The target is the FliG C-terminal domain-containing protein from Taibaiella, or possibly one domain of it: MAPNPTDVLRDTLAQSFGLAISDLVSEEKIIEALTLRVEELIAGNPDQLFSMLYRLDISEARIKAAMALDHEVTKKIAVLIYERQLEKIISRNQFRSTRPDDDLAW

The starting binder is a nanobody, numbered sequentially along its chain: EVQLQESGGGLVQAGGSLRLSCAASGSDLKDEALGWYRQAPGKQREVVAVITSTGKTIYVDSVKGRFTISRDNAKNTVYLQMNSLKPEDTAVYYCNVLVNEEGEDVEWGKGTLVTVSS

A model of the two together, with the target as the first chain:
Amino acid sequence: MAPNPTDVLRDTLAQSFGLAISDLVSEEKIIEALTLRVEELIAGNPDQLFSMLYRLDISEARIKAAMALDHEVTKKIAVLIYERQLEKIISRNQFRSTRPDDDLAW
Amino acid sequence: EVQLQESGGGLVQAGGSLRLSCAASGSDLKDEALGWYRQAPGKQREVVAVITSTGKTIYVDSVKGRFTISRDNAKNTVYLQMNSLKPEDTAVYYCNVLVNEEGEDVEWGKGTLVTVSS
């Protein structure tokens, strides 16, 4: 019996990114909370941010593309985090996996 | 309050195709992640495909390559194109938001029945 993807997403974001569960009530609010967290990491601990992005299998090419010359870089990174976490949750539920699904990372 | 109406189901032979539609009224869903779900007899409702507000699509492995989720925000409608249907795809199909605010649950629609004969 697969758990509700929304509940899994909330729990994962709260644990992995230190977000308050009360802020994770819609896609828009999730992206807003992640954007603020990415801004904090860029300003104070960018090595941690890149480590997190690597654990999510967000490629350097996608990170560089998000950073290329436009404003809203932190929002674009937040969207990548959100979409990758959702993708992993949906894929993992189908496999009943004891391992992270990493075949789509590269 | 959002009202959801699924349509497009029916009886189809294995290998066939169907296109499901879900029209929403009462509120604009363009900023929401939307999903198609299905419930087979005796099983719990499960997610099948998701489309985010930015257009990212995500599928469970059992339908990947066969099903395509899409949205038309001008019509406040989400679609599921189902190709290469198998008997195990037989279920009532529903649409809904993926993530919703606590206390503002979107009511499930009646669903649309898809029956795939062998």
């Amino acid at each position: 019996m697969a758990p509700n993807p929304t509940d899994v997403l909330r729990d994962t974001l709260a644990q992995s990114f230190g977000l308050a569960i009360s802020d994770l009530v819609s896609e828009e609010k999730i992206i807003e909370a992640l954007t603020l967290r990415v801004e904090e990491l860029i300003a104070g601990n960018p090595d941690q941010l890149f480590s997190m992005l690597y654990r999510l299998d967000i490629s350097e090419a996608r990170i560089k593309a998000a950073m290329a010359l436009d404003h809203e870089v932190t929002k674009k990174i937040a969207v990548l985090i959100y979409e990758r976490q959702l993708e992993k949750i949906i894929s993992r539920n189908q496999f009943r996996s004891t391992r992270p699904d990493d075949d789509l990372a590269w | 309050e959002v009202q959801l109406q699924e349509s497009g189901g029916g009886l189809v032979q294995a290998g066939g195709s169907l296109r499901l539609s879900c029209a929403a009224s009462g509120s604009d869903l363009k900023d929401e992640a939307l999903g198609w779900y299905r419930q087979a007899p005796g099983k719990q409702r499960e997610v099948v495909a998701v489309i985010t507000s930015t257009g990212k699509t995500i599928y469970v492995d059992s339908v990947k390559g066969r099903f395509t989720i899409s949205r038309d925000n001008a019509k406040n409608t989400v679609y599921l194109q189902m190709n290469s249907l198998k008997p195990e795809d037989t279920a009532v199909y529903y649409c809904n938001v993926l993530v919703n605010e606590e206390g503002e649950d979107v009511e499930w629609g009646k669903g649309t029945l898809v029956t795939v004969s062998s």

The site is largely helical and mixes hydrophobic and charged surfaces. From CDR2, the binder's Val50 and Ile58 cover a patch formed by target Leu86 and Ile90, while Ser53 and Thr54 hydrogen bond to target Glu27 and Glu83. CDR3 runs past target Thr6, Arg10 and the loop bearing Val25 and Ser26. All structures and effects here are computed by modelling and comparing complexes, and none is measured. Each design mutates the incumbent, the best binder so far.

Our calculations indicate that isoleucine 58 to aspartate, with asparagine 100 to arginine, disfavors complex formation. No reliable pose emerges, so any explanation rests on the old contacts. Ile58 lies against target Leu86, Glu87 and Ile90, an awkward place for a carboxylate. Asn100 makes a backbone hydrogen bond to target Arg10, which might repel another arginine.

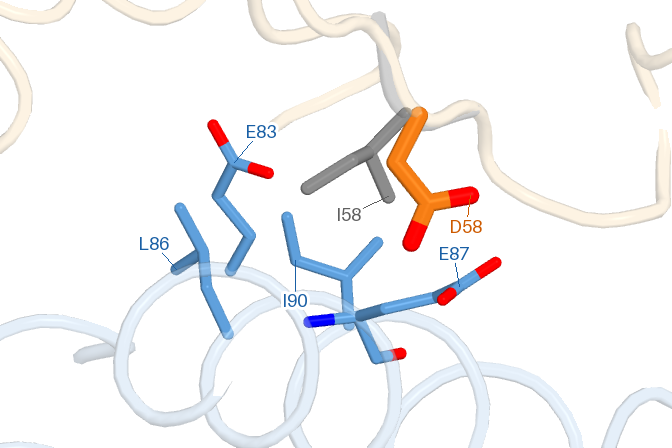
Isoleucine 58 to aspartate, overlaid on the earlier pose near target Leu86, Glu87 and Ile90, with the old side chain gray, the new one orange and target residues blue. The close-ups each come from a single predicted structure, whose polar contacts are dashed; the text counts only contacts that most of the models share.

Carrying isoleucine 58 to glycine and glutamate 101 to glycine, the modelled complex appears less stable than the incumbent. Its pose is uncertain. Glycine removes the side chain covering target Leu86 and Ile90, and may loosen CDR3 where Glu101 pairs its backbone with target Val25.

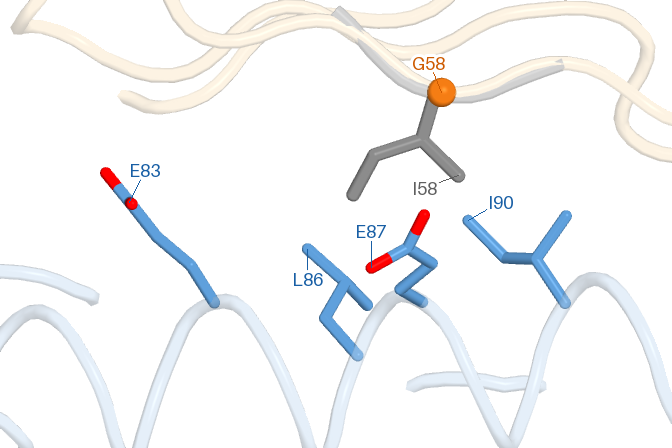
Isoleucine 58 to glycine, overlaid on the earlier pose beside target Leu86, Glu87 and Ile90.

Isoleucine 58 to asparagine, leucine 98 to aspartate and glutamate 101 to aspartate: a probable impairment, by prediction. The binder cannot be placed with confidence. Both Ile58 and Leu98 touch target Leu86 in the incumbent, and polar replacements plausibly cover it poorly.

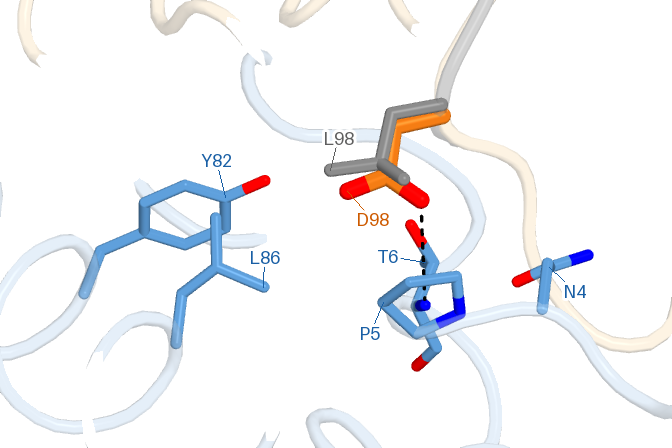
Leucine 98 to aspartate, with target Pro5, Thr6 and Leu86.

After tyrosine 59 to leucine and asparagine 100 to tryptophan, predicted binding is on par with the incumbent's. Position 59 only grazes target Ile90 either way. Trp100 keeps the bond to target Arg10, as a backbone interaction can despite a new side chain. The binder's Val47 and Leu98 gain contact with target Pro5, perhaps offsetting Glu101's lost backbone bond to target Val25.

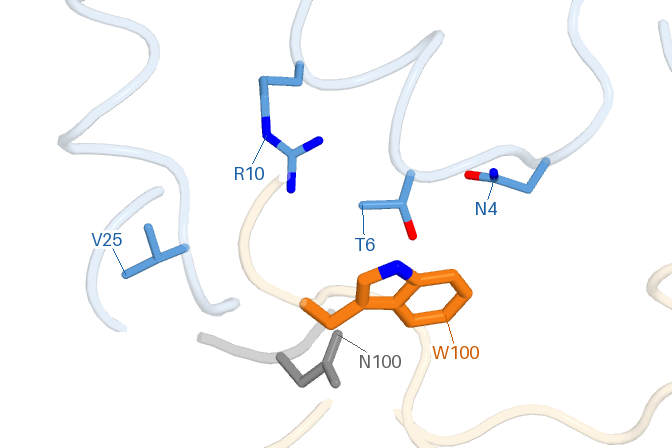
Asparagine 100 to tryptophan, with target Thr6, Arg10 and Val25.

The calculations indicate that lysine 56 to tyrosine, with valine 99 to isoleucine, favors complex formation. Tyr56 keeps the lysine's contact with target Glu83, reaches Arg62 and hydrogen bonds to Glu87. Ile99, one carbon larger than valine, adds target Glu27, Ile30 and Tyr82 to its contacts with Thr6 and Ser26. The binder's Thr54 loses its bond to target Glu83, but its Asp31 no longer sits near the like charge of target Glu28. Either mutation may drive the gain, and both are carried forward.

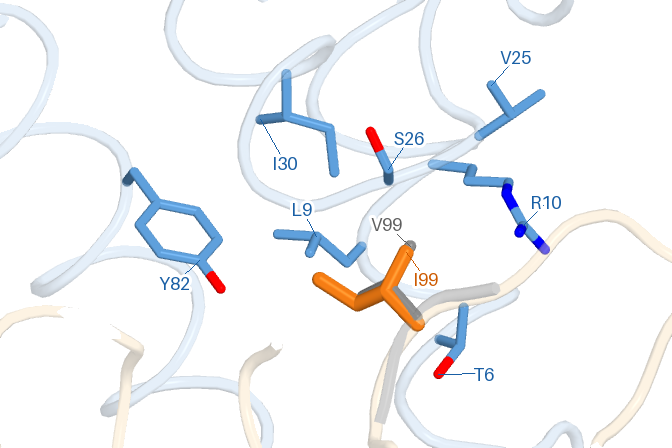
Valine 99 to isoleucine, among target Thr6, Ser26, Ile30 and Tyr82.

With isoleucine 58 to valine, leucine 98 to phenylalanine and glutamate 101 to proline, the modelled complex appears more stable than the incumbent. Val58 and Pro101 preserve their predecessors' contacts. Phe98 keeps the backbone bond to target Thr6 and spreads across Pro5, Thr6, Leu86 and Ile90, a mostly nonpolar surface suited to a ring. The binder's Val47 also meets target Pro5, while Ile99 leaves target Thr6. All three mutations join the incumbent.

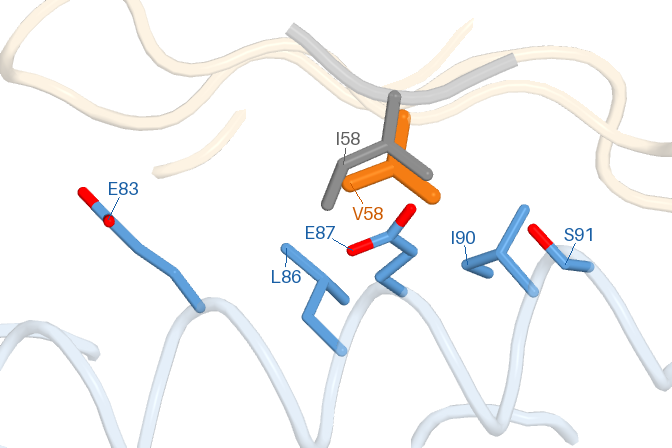
Isoleucine 58 to valine, against target Leu86, Glu87 and Ile90.

Tyrosine 56 to tryptophan, valine 58 to alanine and phenylalanine 98 to serine: a likely setback in the model. The pose shifts. Trp56 reaches target Leu86 but lacks the hydrogen bond to Glu87, Ala58 only brushes the target, and Ser98 retains just the backbone bond to target Thr6. Thinner hydrophobic coverage is a reasonable explanation.

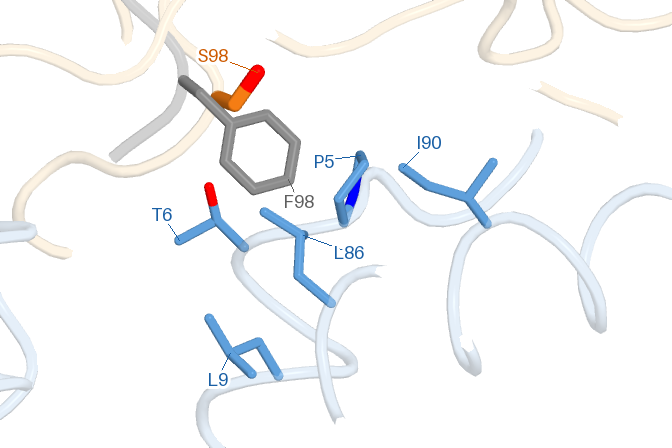
Phenylalanine 98 to serine, with target Pro5, Thr6, Leu86 and Ile90.

Predicted binding after alanine 33 to tyrosine and tyrosine 56 to phenylalanine is far worse than the incumbent's. No dependable pose results. Ala33 sits just at the edge of target Glu27 and Tyr82, where a large ring may not fit, and Phe56 lacks the hydroxyl that bonds to target Glu87.

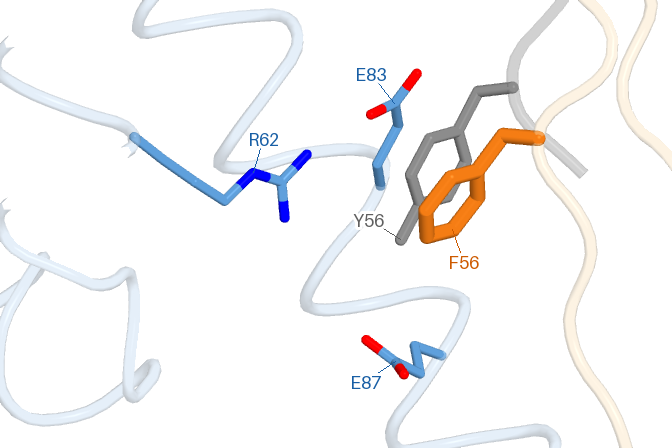
Tyrosine 56 to phenylalanine, near target Arg62, Glu83 and Glu87.

Our calculations indicate that valine 50 to tyrosine, threonine 52 to valine and tyrosine 56 to phenylalanine together strongly disfavor the complex. The pose is again unresolved. Val50 already rests on target Leu86 and Ile90, so tyrosine may crowd them, though the companion mutations could contribute.

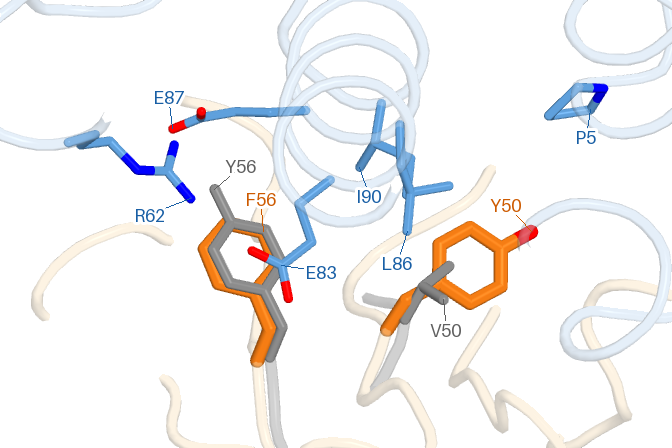
Valine 50 to tyrosine and tyrosine 56 to phenylalanine, with target Glu83, Leu86, Glu87 and Ile90.

Carrying valine 50 to threonine and asparagine 100 to aspartate, the complex is predicted to be less stable than the incumbent. Thr50, similar in shape to valine but polar, keeps target Ile90 and loses Leu86. Asp100 might seem a natural partner for target Arg10, yet even the backbone bond disappears. The binder's Ile99 also withdraws from target Ile30 and Tyr82, and Pro101 from target Val25, suggesting that CDR3 sits less snugly.

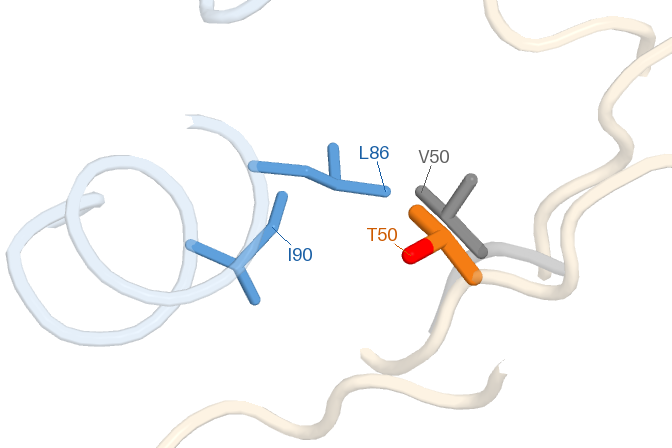
Valine 50 to threonine, beside target Leu86 and Ile90.

Leucine 29 to isoleucine, tyrosine 56 to phenylalanine and phenylalanine 98 to leucine: probably a wash, as computed. Position 29 stays clear of the target. Phe56 lies against target Glu83 and Glu87 without a hydrogen bond, and Leu98 keeps only its backbone bond to target Thr6. The contacts do not explain why these losses cost so little. Phe56 is tolerable here, which casts suspicion on its companions in the two earlier designs containing it. The incumbent stays.

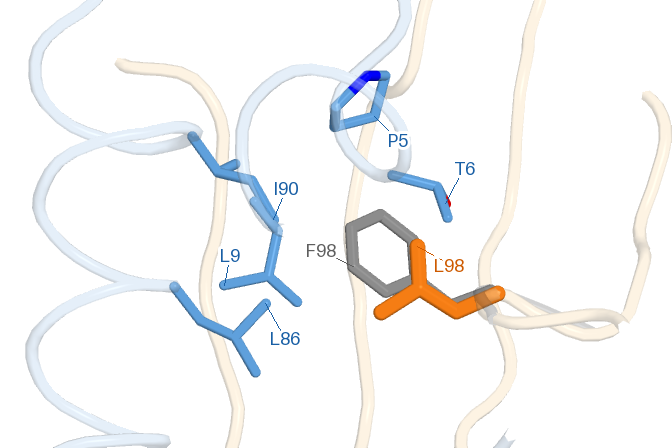
Phenylalanine 98 to leucine, with target Pro5, Thr6, Leu86 and Ile90.

After phenylalanine 98 to glutamine and proline 101 to methionine, expected binding falls far below the incumbent's. The model finds no trustworthy pose. Glutamine brings a polar amide to the surface around target Pro5 and Leu86, while methionine removes a backbone restraint beside target Val25. Either could be responsible.

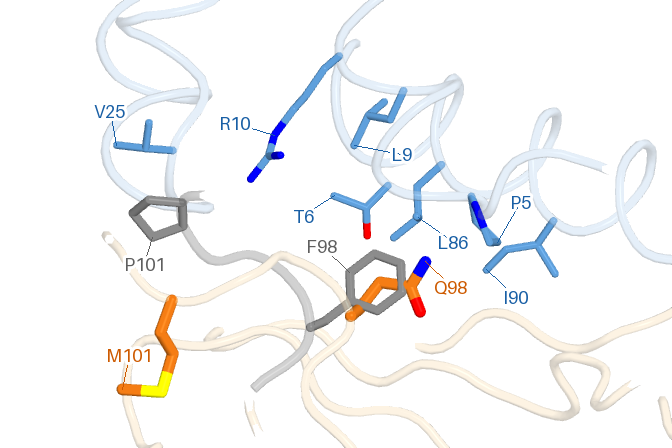
Phenylalanine 98 to glutamine and proline 101 to methionine, with target Pro5, Val25, Leu86 and Ile90.

The calculations indicate that threonine 52 to isoleucine, with isoleucine 99 to tyrosine, works against complex formation. Ile52 settles on target Tyr82. Tyr99 leaves target Glu27 and Tyr82, extends toward Leu9, Arg10 and Val25, and hydrogen bonds to the Leu24 backbone. However, the binder's Phe98 loses its bond to target Thr6, and Val47 loses target Pro5 and Ile90. A larger residue can apparently gain contacts at its neighbors' expense.

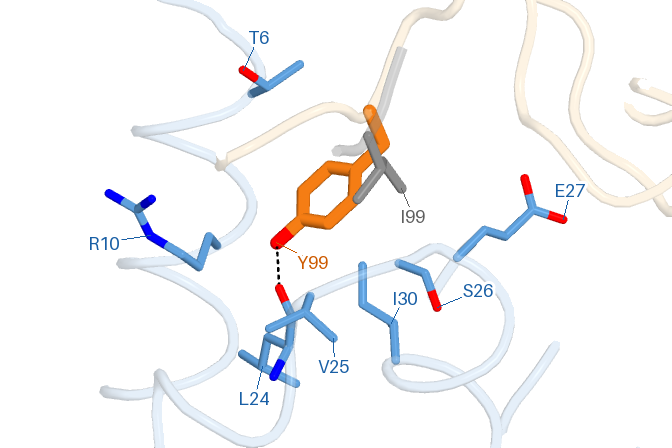
Isoleucine 99 to tyrosine, among target Thr6, Arg10, Leu24, Val25 and Ile30.

With tyrosine 56 to alanine and phenylalanine 98 to tryptophan, the modelled complex appears much less stable than the incumbent. Its geometry is uncertain. Alanine probably cannot span target Glu83 and Glu87, and tryptophan may be too broad for the space between target Pro5 and Leu86.

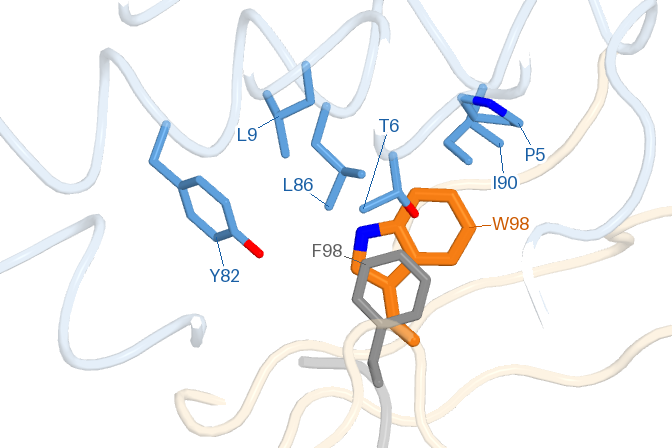
Phenylalanine 98 to tryptophan, with target Pro5, Thr6, Leu86 and Ile90.

Glutamate 102 to proline and valine 106 to proline: a probable improvement, by prediction. Glu102 has no lasting contact, whereas Pro102 rests against target Arg10 and Val25. Pro106, like the valine, stays off the target, and the framework's Gln44 gains a hydrogen bond to the backbone of target Ala2. The prolines may stiffen CDR3 in a useful shape, and both are kept.

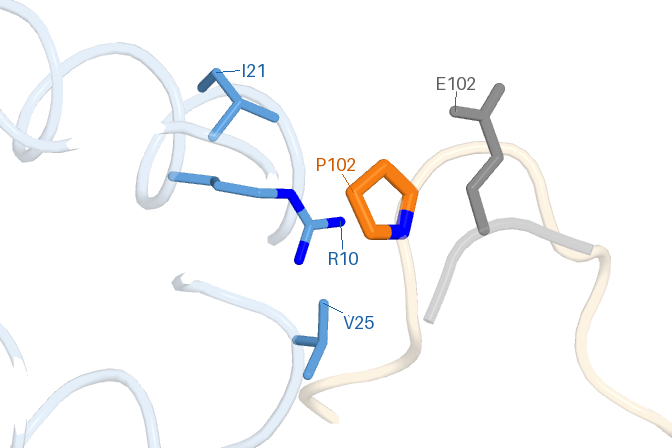
Glutamate 102 to proline, beside target Arg10, Ile21 and Val25.

Predicted binding after alanine 33 to glycine, glycine 55 to serine and tyrosine 59 to tryptophan is better than the incumbent's. Gly33 forms a backbone hydrogen bond to target Glu27, perhaps because losing the methyl group allows a closer approach. That would also fit the poor showing of the Tyr33 design. Ser55 makes no lasting contact, and Trp59 skims target Ile90 and Ser91 as tyrosine does. The binder's Gln44 loses its new bond and Pro101 leaves target Val25. The three mutations are carried forward together.

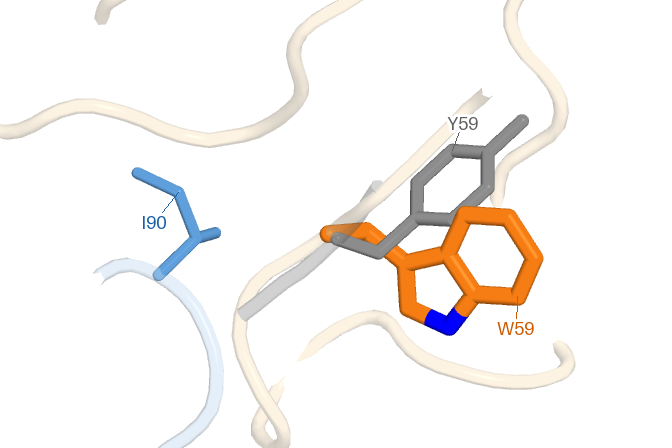
Tyrosine 59 to tryptophan, near target Ile90.

Our calculations indicate that tryptophan 59 to phenylalanine, with phenylalanine 98 to aspartate, disfavors complex formation. Phe59 remains peripheral. Asp98 keeps the backbone bond to target Thr6 but gives up packing on Pro5 and Leu86, and lands beside Glu27, where repulsion is likely. The pose shifts, bringing the binder's Tyr37 onto target Asn4 and Pro5, apparently without making up the loss.

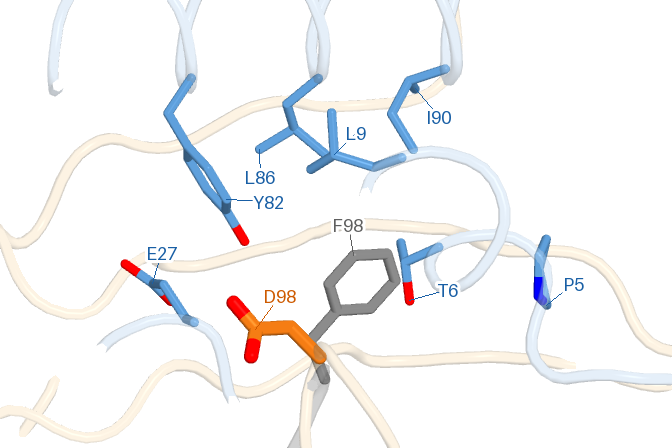
Phenylalanine 98 to aspartate, with target Pro5, Thr6, Glu27 and Leu86.

The best design overall carries Gly33, Ser55, Tyr56, Val58, Trp59, Phe98, Ile99, Pro101, Pro102 and Pro106. It is predicted to bind far better than the start, with moderate confidence in the modelled interface: EVQLQESGGGLVQAGGSLRLSCAASGSDLKDEGLGWYRQAPGKQREVVAVITSTSYTVWVDSVKGRFTISRDNAKNTVYLQMNSLKPEDTAVYYCNVFINPPGEDPEWGKGTLVTVSS

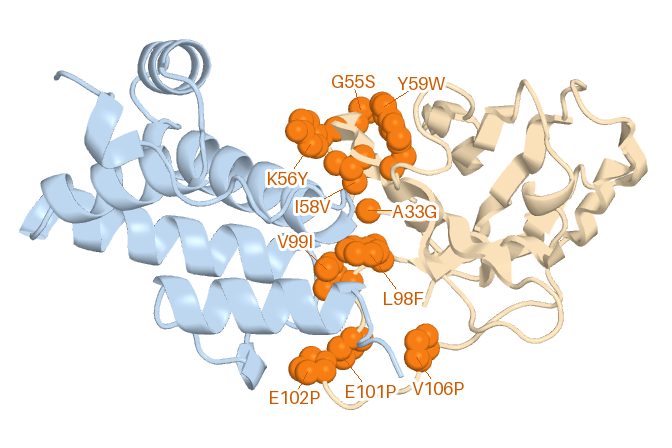
The final complex, with the target pale blue, the binder pale orange and side chains that differ from the start as orange spheres.

The predictions favor a binder that covers target Pro5, Leu86 and Ile90 with well-fitted hydrophobic side chains: valine at 47 and 50, valine or isoleucine at 58, and phenylalanine at 98, where leucine is also tolerated. They favor isoleucine at 99 against target Ser26, Glu27 and Ile30, and proline at 102 against target Arg10, Ile21 and Val25. At 56, tyrosine or phenylalanine spans target Glu83 and Glu87. The polar anchors are the binder's Gly33 and Ser53 to target Glu27, Thr54 to target Glu83, and the backbone bonds of positions 98 and 100 to target Thr6 and Arg10.

The predictions argue against polar residues at 50, 58 and 98, tiny ones at 56 and 58, charges at 100, and excess bulk such as tyrosine at 33, 50 or 99 and tryptophan at 98. Because the mutations come in groups, these preferences remain inferences about each position.